Interviewer: What surface of the target does the binder cover?

Designer: A largely helical patch with exposed basic side chains, plus a neighboring acidic loop, on an antibiotic biosynthesis monooxygenase from Geodermatophilaceae. The binder is an antibody Fv. All structures and binding outcomes here are computed predictions, not measurements.

Interviewer: The target sequence is: MFVVTRFRPPDRAALLADGAVLLDALRARPGFLGGEFGTAADDDGLCALLTTWEGVGAYRRALSAAEVKIAGAPVWVHAVDEPGVYLDS

The starting design is: VH: QVELVQSGAEVKKPGESLKISCKGSGYNFSIYFLGWVRQAPGKGLEWMGEILLFTRLTEYSPSFQGQVTISADKSISTAYLQWSSLKASDTAMYYCARDRDSGDTLEYWGQGTLVTVSS VL: DIALTQPASVSGSPGQSITISCTGTSSDVEDYESVSWYQQHPGKAPKLMIYEVSKRASGVSNRFSGSKSGNTASLTISGLQAEDEADYYCSSRAYSTNLLVFGGGTKLTVL

This is the structural model for those sequences.
């Protein structure tokens, strides 16, 4: 399964820096399989975080970890309100 | 200080709809899971499910999947528990609770909302 | 699926120690890594007492301690006092199913 979260930050550079810290925290969590943080090629105000996980449970447990909550607070506040969890078909 | 304030007690008839609320304050509502716990009169605690507000990631206990809807409005720091058609067996106290930093415990609890469903 | 079994009741005299057990059905030891204990007085919301097996919540007396061995967690209350008379629930998040499960509860009576 994979998760895509898109962001419209007021400060792209700050989000990229904060996003890197968040991605490092997620990488340390059990069941993390991979992740990328990037910017839209044709929209300077749009960023995305793609992560892959062994399952929804691994993702849920990662989000509840203290270090992920701390690192995520300045990032998730900029998330677009949309579905982000994609299950394998 | 962290506070969870739930909507008031409800008296309903079978087949009626209901939406109860839990308003959080004193913390970043968006980064914590908010769970719902049922306690039937004289019975134990039952975990119903939870929601992480910024991602809409929702999880239900199998016993409650399809029976209730957990939702939230992050702009007013409020979570909801909703029934489309109440049954007499839905008579219970309903608590909302916010998880702890470790994610596997319910650290802060609302005062509870008593729902009475009688014909 | 994990189920958590607690004794229906336990009792003790003031000043003594009592232990409440919480035994799970899963053979996966990771399902018991984050056991919590809650105290509930009549008419009140539950209160977190112990988390992560043995860590006391803020403001909780050191008379309360937690431990586990295999699939059984234990809550021990030393120096038993009248205000300890309450219902006690264990809980755990099952790693494999990601479900939070409560035990059936234990009524503690202080004689």
């Amino acid at each position: 399964m994979f998760v895509v979260t898109r962001f419209r930050p007021p400060d792209r550079a700050a989000l990229l820096a904060d996003g890197a810290v968040l991605l490092d925290a997620l990488r340390a969590r059990p069941g993390f399989l991979g992740g990328e943080f990037g910017t839209a090629a044709d929209d300077d105000g749009l960023c995305a975080l793609l992560t892959t996980w062994e399952g929804v449970g691994a993702y849920r447990r990662a989000l509840s970890a203290a270090e992920v909550k701390i690192a995520g607070a300045p990032v998730w506040v900029h998330a677009v309100d949309e579905p982000g969890v994609y299950l394998d078909s | 200080q962290v506070e969870l304030v739930q909507s008031g007690a409800e008296v309903k008839k079978p087949g009626e709809s209901l939406k109860i609320s839990c308003k959080g304050s004193g913390y970043n509502f968006s980064i914590y899971f908010l769970g719902w716990v049922r306690q039937a009169p004289g019975k134990g605690l039952e975990w119903m499910g939870e929601i992480l507000l910024f991602t809409r990631l929702t999880e239900y206990s199998p016993s409650f999947q399809g029976q209730v809807t957990i939702s939230a409005d992050k702009s007013i720091s409020t979570a909801y528990l909703q029934w489309s058609s109440l049954k007499a067996s839905d008579t219970a106290m309903y608590y909302c609770a916010r998880d702890r930093d470790s994610g596997d415990t319910l650290e802060y609890w609302g005062q509870g909302t008593l729902v009475t469903v009688s014909s | 699926d994990i189920a958590l079994t607690q004794p229906a009741s336990v009792s003790g005299s003031p000043g003594q120690s009592i232990t409440i057990s919480c035994t799970g059905t899963s053979s996966d030891v990771e399902d018991y890594e984050s056991v919590s204990w809650y105290q509930q007085h009549p008419g009140k919301a539950p209160k977190l007492m112990i988390y992560e097996v043995s860590k006391r919540a803020s403001g909780v007396s050191n008379r309360f301690s937690g431990s586990k061995s295999g699939n059984t967690a234990s809550l021990t209350i030393s120096g038993l006092q009248a205000e300890d008379e309450a219902d006690y629930y264990c809980s755990s998040r099952a790693y494999s199913t990601n479900l939070l499960v409560f035990g059936g509860g234990t009524k503690l009576t202080v004689l």

Numbering is sequential along each chain. Binder residues are marked heavy or light, and all others are the target's. What happens with heavy p.Leu52Asp and p.Asp101Lys?

Designer: Heavy Leu52 rests against Leu63, while heavy Asp101 grazes Ser64, Ala65, Ala66 and Lys69. Predicted affinity is much lower, with no reliable binding pose. A charge against hydrophobic Leu63 may be costly, as may a lysine near Lys69.

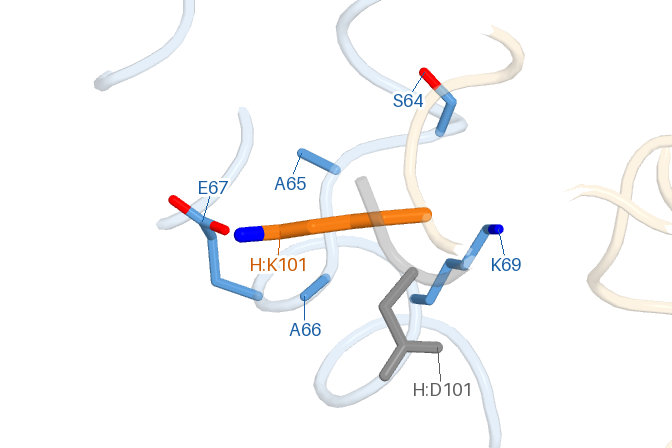
Heavy p.Asp101Lys is overlaid on the starting pose near Ala66 and Lys69, with the old side chain gray, the new one orange and target residues blue. Only one of the repeated predictions is pictured each time, with dashes for its possible hydrogen bonds; only those that persist from model to model count as bonds in the text.

Interviewer: And heavy p.Leu52Asp with p.Arg56Ser?

Designer: Heavy Leu52 meets Leu63, and heavy Arg56 touches Glu82 and holds Asp81 by a salt bridge and a hydrogen bond. The pair is predicted to be very harmful. The binder's placement becomes uncertain, plausibly because a hydrophobic contact and a charge pair go together.

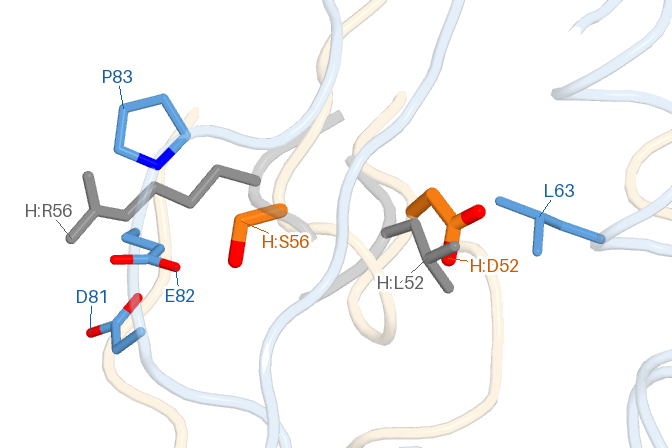
Heavy p.Leu52Asp and p.Arg56Ser are overlaid on the starting pose near Leu63 and Asp81.

Interviewer: What about heavy p.Glu50Ala and p.Gly103Asn?

Designer: Heavy Glu50 forms a salt bridge with Arg60, and heavy Gly103 brushes Arg60 and Ser64. This variant is predicted to bind more weakly and has no dependable pose. Removing the bridge could explain that, though neither mutation is isolated.

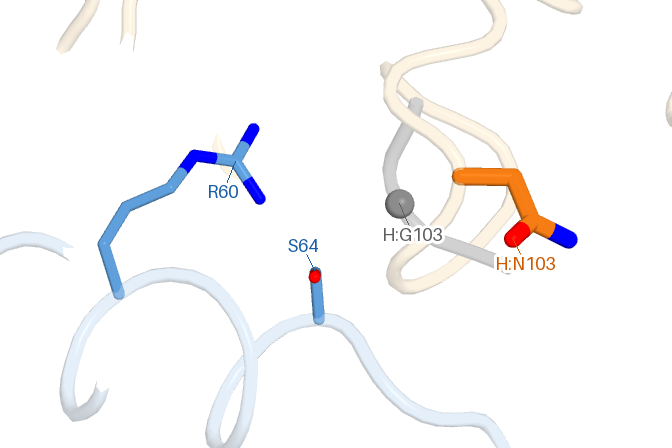
Heavy p.Gly103Asn is overlaid on the starting pose beside Arg60 and Ser64.

Interviewer: Heavy p.Tyr32Gly with p.Asp104Lys?

Designer: Heavy Tyr32 lies against Lys69, and heavy Asp104 just reaches Arg60. The predicted effect is strongly negative. No clear pose emerges, but losing the ring and putting a positive charge by Arg60 are both plausible costs.

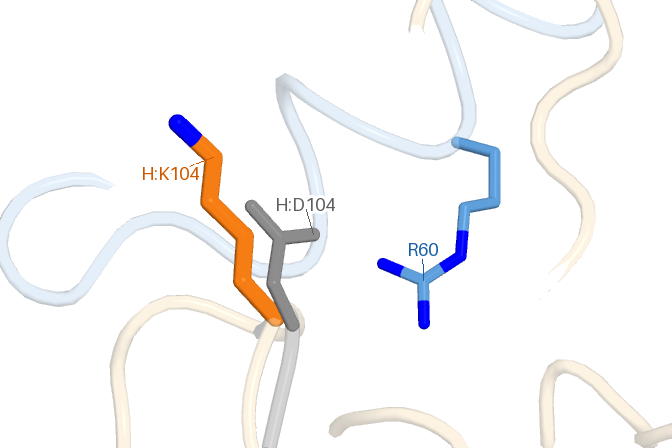
Heavy p.Asp104Lys is overlaid on the starting pose near Arg60.

Interviewer: What does light p.Tyr95Lys do?

Designer: Light Tyr95 leans on Arg61. Predicted affinity is about unchanged, so the start remains the current lead. The lysine hardly reaches Arg61, suggesting that this packing contributes little.

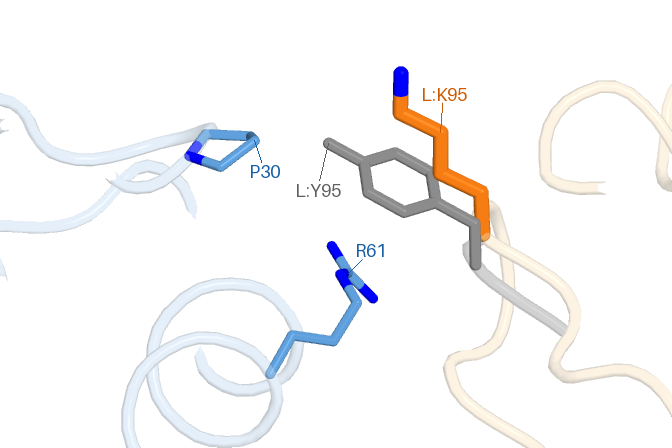
Light p.Tyr95Lys is shown with Pro30 and Arg61.

Interviewer: And heavy p.Asp99Glu with p.Asp101Trp?

Designer: In CDR-H3, heavy Asp99 pairs with Lys69, while heavy Asp101 skims the surface around Ala66. Predicted affinity is much higher, and this becomes the current lead. Heavy Glu99 bridges both Arg60 and Lys69 and hydrogen-bonds to Ser64. Heavy Trp101 and heavy Ser102 pack against Ala66, and the tryptophan's backbone bonds to Lys69. Glutamate's extra reach and tryptophan's broad surface may both contribute.

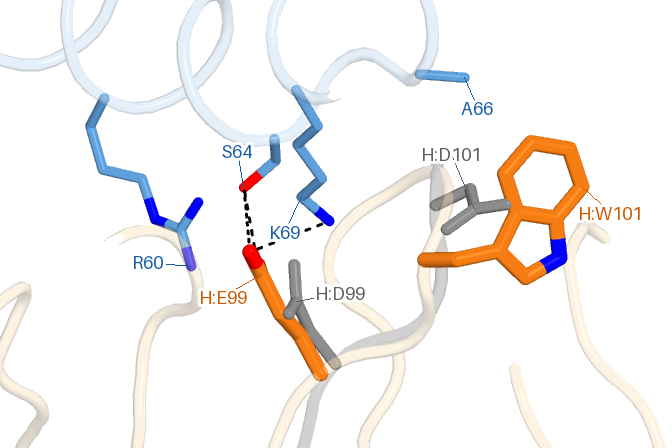
Heavy p.Asp99Glu and p.Asp101Trp appear with Arg60, Ser64, Ala66 and Lys69.

Interviewer: How does heavy p.Gly103Ile compare with that?

Designer: In the current lead, the backbone of heavy Gly103 hydrogen-bonds to Lys69 and to the backbone of Ser64. The mutation is computed to be unfavorable. Isoleucine only grazes Ser64, and heavy Arg100 and heavy Trp101 lose their backbone bonds to Lys69, although heavy Ile31 gains one. A side chain here may distort the loop.

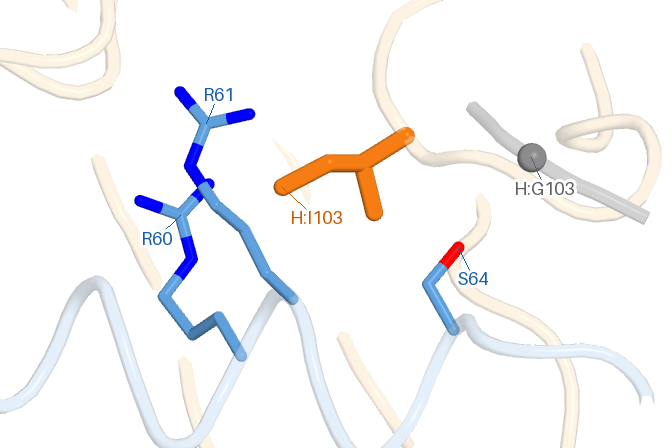
Heavy p.Gly103Ile appears near Arg60 and Ser64, with the old binder overlaid on the new pose.

Interviewer: And heavy p.Gly103Leu?

Designer: It replaces the same glycine bonded to Ser64 and Lys69, and predicted affinity is lower. Leucine keeps a backbone bond to Ser64 and contacts Arg60 and Arg61. However, Arg60 trades its bridge with heavy Glu99 for one with heavy Glu59, and the same two neighbors lose their bonds to Lys69. Added packing apparently cannot repay the rearrangement.

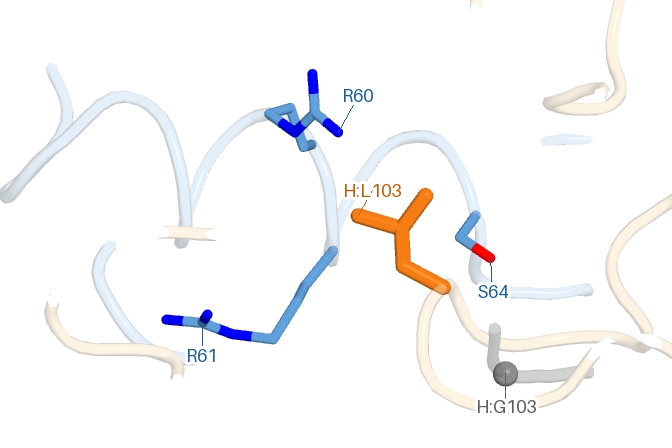
Heavy p.Gly103Leu appears near Arg60, Arg61 and Ser64, with the old binder overlaid on the new pose.

Interviewer: What about heavy p.Gly103Tyr?

Designer: Again the glycine's bonds to Ser64 and Lys69 are involved, and the predicted effect is negative. Tyrosine scarcely meets Ser64, and the loop's backbone bonds to Lys69 disappear. Every replacement fits the idea that this spot needs glycine's small size or flexibility.

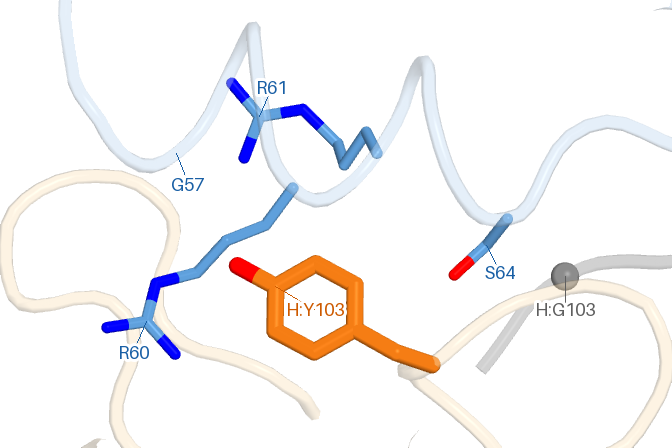
Heavy p.Gly103Tyr appears near Gly57, Arg60 and Ser64, with the old binder overlaid on the new pose.

Interviewer: Heavy p.Ser102Glu with light p.Arg93Tyr?

Designer: Heavy Ser102 touches Ala66, and light Arg93 sits against Arg60 despite their like charges. The pair is predicted to be harmful. Tyrosine keeps the Arg60 contact. Glutamate meets Ala65 and bonds to the Ala66 backbone, but lies near acidic Glu67. That repulsion, or the loss of CDR-H3 backbone bonds to Lys69, may outweigh the gains.

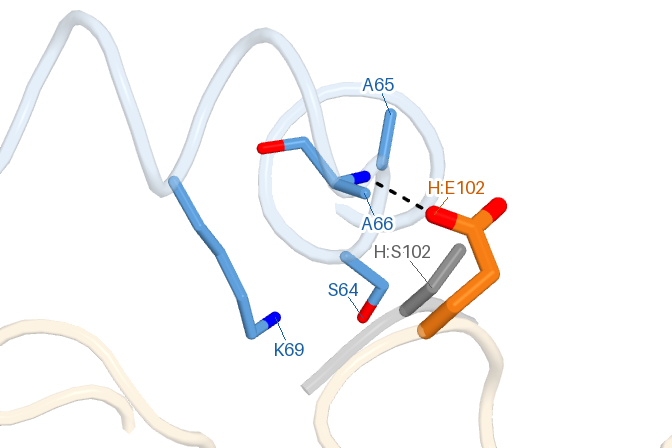
Heavy p.Ser102Glu is shown with Ala65, Ala66 and Lys69.

Interviewer: How about heavy p.Arg56Ile and p.Ser102Pro?

Designer: Heavy Arg56 pairs with Asp81, and heavy Ser102 rests on Ala66. The variant is predicted to bind more weakly. Isoleucine contacts Glu82 and Pro83 but gives up the salt bridge. Proline stays on Ala66, while nearby backbone bonds to Lys69 go and heavy Leu52 leaves Leu63. Either mutation could be responsible.

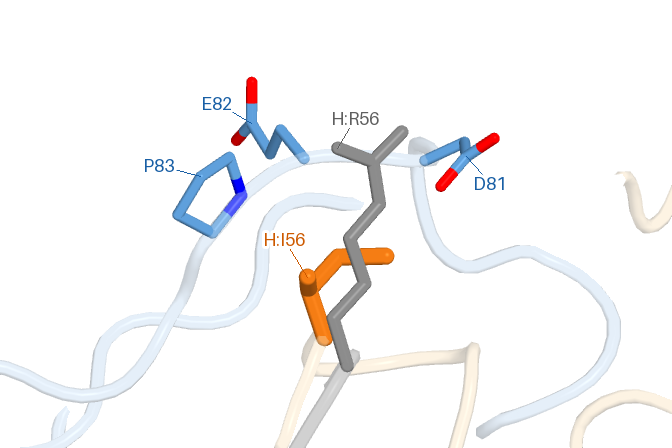
Heavy p.Arg56Ile is shown with Asp81, Glu82 and Pro83.

Interviewer: And heavy p.Arg100Gly with light p.Asn98Asp?

Designer: The backbone of heavy Arg100 bonds to Lys69, and light Asn98 touches Gly57 and Arg60. Predicted affinity is lower. Aspartate gains a salt bridge to Arg61, but CDR-H3 loses backbone bonds to Lys69 and Ser64, perhaps because the new glycine loosens it.

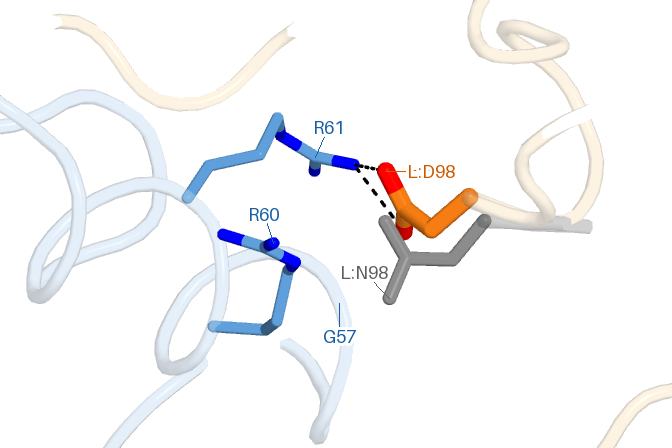
Light p.Asn98Asp appears with Gly57, Arg60 and Arg61.

Interviewer: What about heavy p.Asp104Glu with light p.Arg93Tyr?

Designer: Heavy Asp104 lightly touches Arg60 and Ser64, and light Arg93 lies against Arg60. The combination is computed to be highly unfavorable. Without a trustworthy pose, contacts cannot say why.

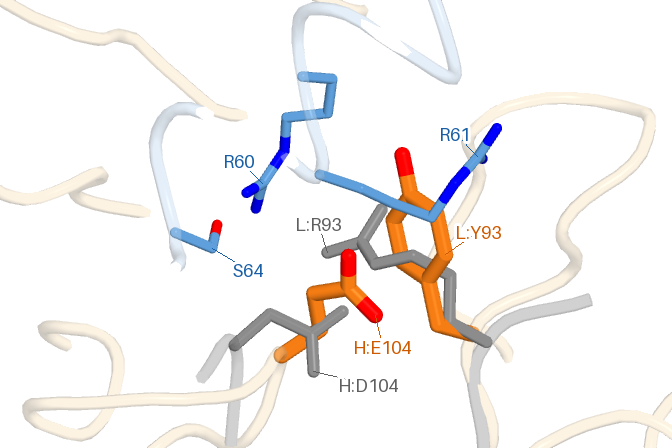
Heavy p.Asp104Glu and light p.Arg93Tyr appear with Arg60, Arg61 and Ser64.

Interviewer: Heavy p.Ser102Tyr with p.Asp104Arg?

Designer: Heavy Ser102 contacts Ala66, and heavy Asp104 sits at the fringe of Arg60 and Ser64. Predicted affinity is far lower, and the pose is unresolved. Like the earlier lysine, arginine may repel Arg60, though the bulky tyrosine could also matter.

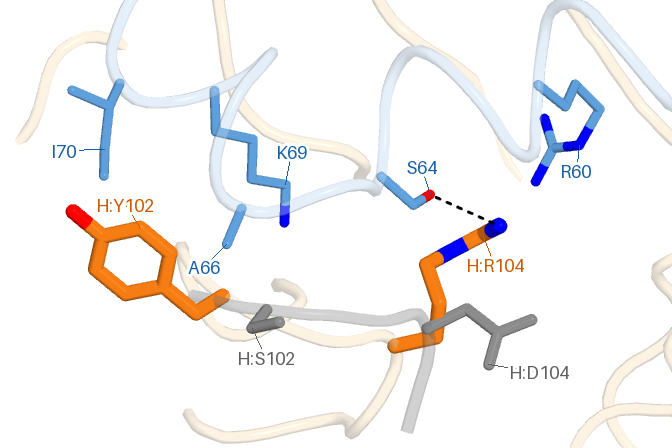
Heavy p.Ser102Tyr and p.Asp104Arg appear with Arg60, Ser64, Ala66 and Lys69.

Interviewer: And heavy p.Leu53Gln with p.Asp104Glu?

Designer: Heavy Leu53, in CDR-H2, has no consistent target contact, and heavy Asp104 only brushes Arg60 and Ser64. This variant is predicted to bind much more tightly and becomes the current lead. Glutamine hydrogen-bonds to Asp81, and glutamate packs against Arg60 and Arg61. Heavy Thr55 gains a backbone bond to Gly84 and heavy Leu57 reaches Val85. Both new side chains seem to suit their charged neighbors. Some backbone bonds to Lys69 vanish here too, so their loss alone cannot explain the earlier setbacks.

The same glutamate fares badly beside light p.Arg93Tyr, so either that tyrosine is the problem or the glutamate depends on its partner.

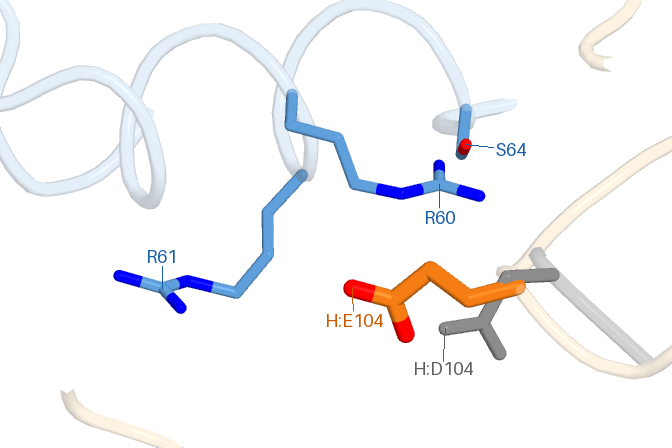
Heavy p.Asp104Glu is shown with Arg60, Arg61 and Ser64.

Interviewer: What does heavy p.Phe54Leu do?

Designer: Heavy Phe54 lies against Leu63 and Trp76. The mutation is predicted to be helpful and is kept. Leucine retains the Trp76 contact, heavy Thr55 settles against Gly84, and the backbone of heavy Ile31 bonds to Lys69. Heavy Lys74, in the framework, takes over packing against Asp81 from heavy Arg56. A smaller hydrophobic side chain may let the loop seat more closely.

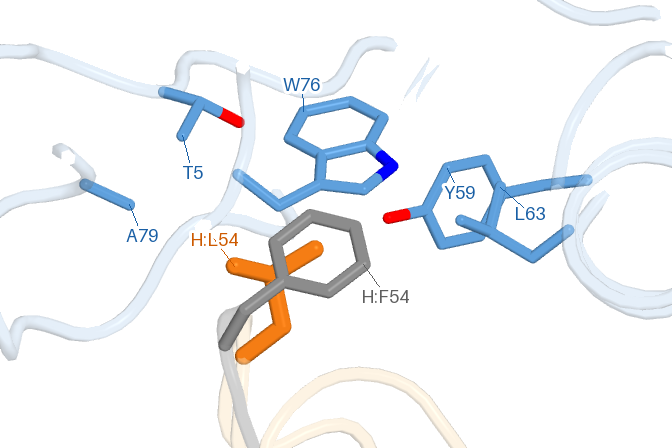
Heavy p.Phe54Leu is shown with Tyr59, Leu63 and Trp76.

Interviewer: Which design ranks highest overall?

Designer: That last variant, whose sequence is: VH: QVELVQSGAEVKKPGESLKISCKGSGYNFSIYFLGWVRQAPGKGLEWMGEILQLTRLTEYSPSFQGQVTISADKSISTAYLQWSSLKASDTAMYYCARERWSGETLEYWGQGTLVTVSS VL: DIALTQPASVSGSPGQSITISCTGTSSDVEDYESVSWYQQHPGKAPKLMIYEVSKRASGVSNRFSGSKSGNTASLTISGLQAEDEADYYCSSRAYSTNLLVFGGGTKLTVL

It carries heavy p.Leu53Gln, p.Phe54Leu, p.Asp99Glu, p.Asp101Trp and p.Asp104Glu. Its predicted affinity is far higher than the start's, and its interface is modelled with confidence.

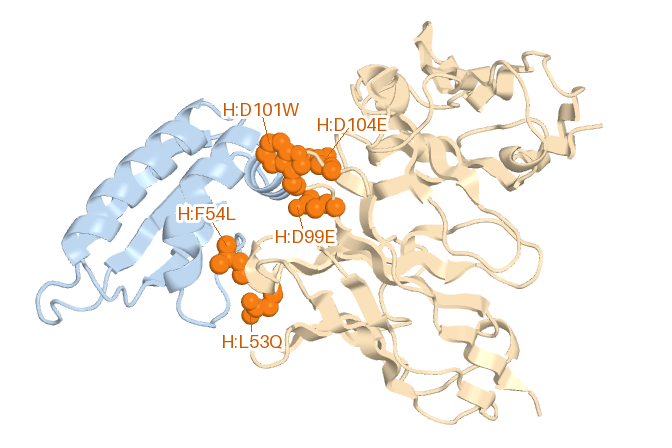
The whole final complex shows the target in pale blue, the binder in pale orange and the side chains that differ from the start as orange spheres.

Interviewer: So what does this target want from a binder?

Designer: The predictions favor acids facing the basic patch: heavy Glu50 at Arg60, heavy Glu99 between Arg60 and Lys69, and heavy Glu104 against Arg60 and Arg61. At the acidic loop, they favor hydrogen-bond donors and positive charge, with heavy Gln53 and heavy Arg56 engaging Asp81. Hydrophobic contacts complete the fit, with heavy Leu52 on Leu63, heavy Leu54 on Trp76, and heavy Trp101 on Ala66 and Ile70.

The clearest preferences, from single mutations, are glycine at heavy 103 and leucine over phenylalanine at heavy 54, while light 95 tolerates lysine. Less certainly, because the mutations come in pairs, the predictions argue against an acid at heavy 52 or 102, a positive charge at heavy 104, tyrosine at light 93, and removing the salt bridges to Arg60 or Asp81.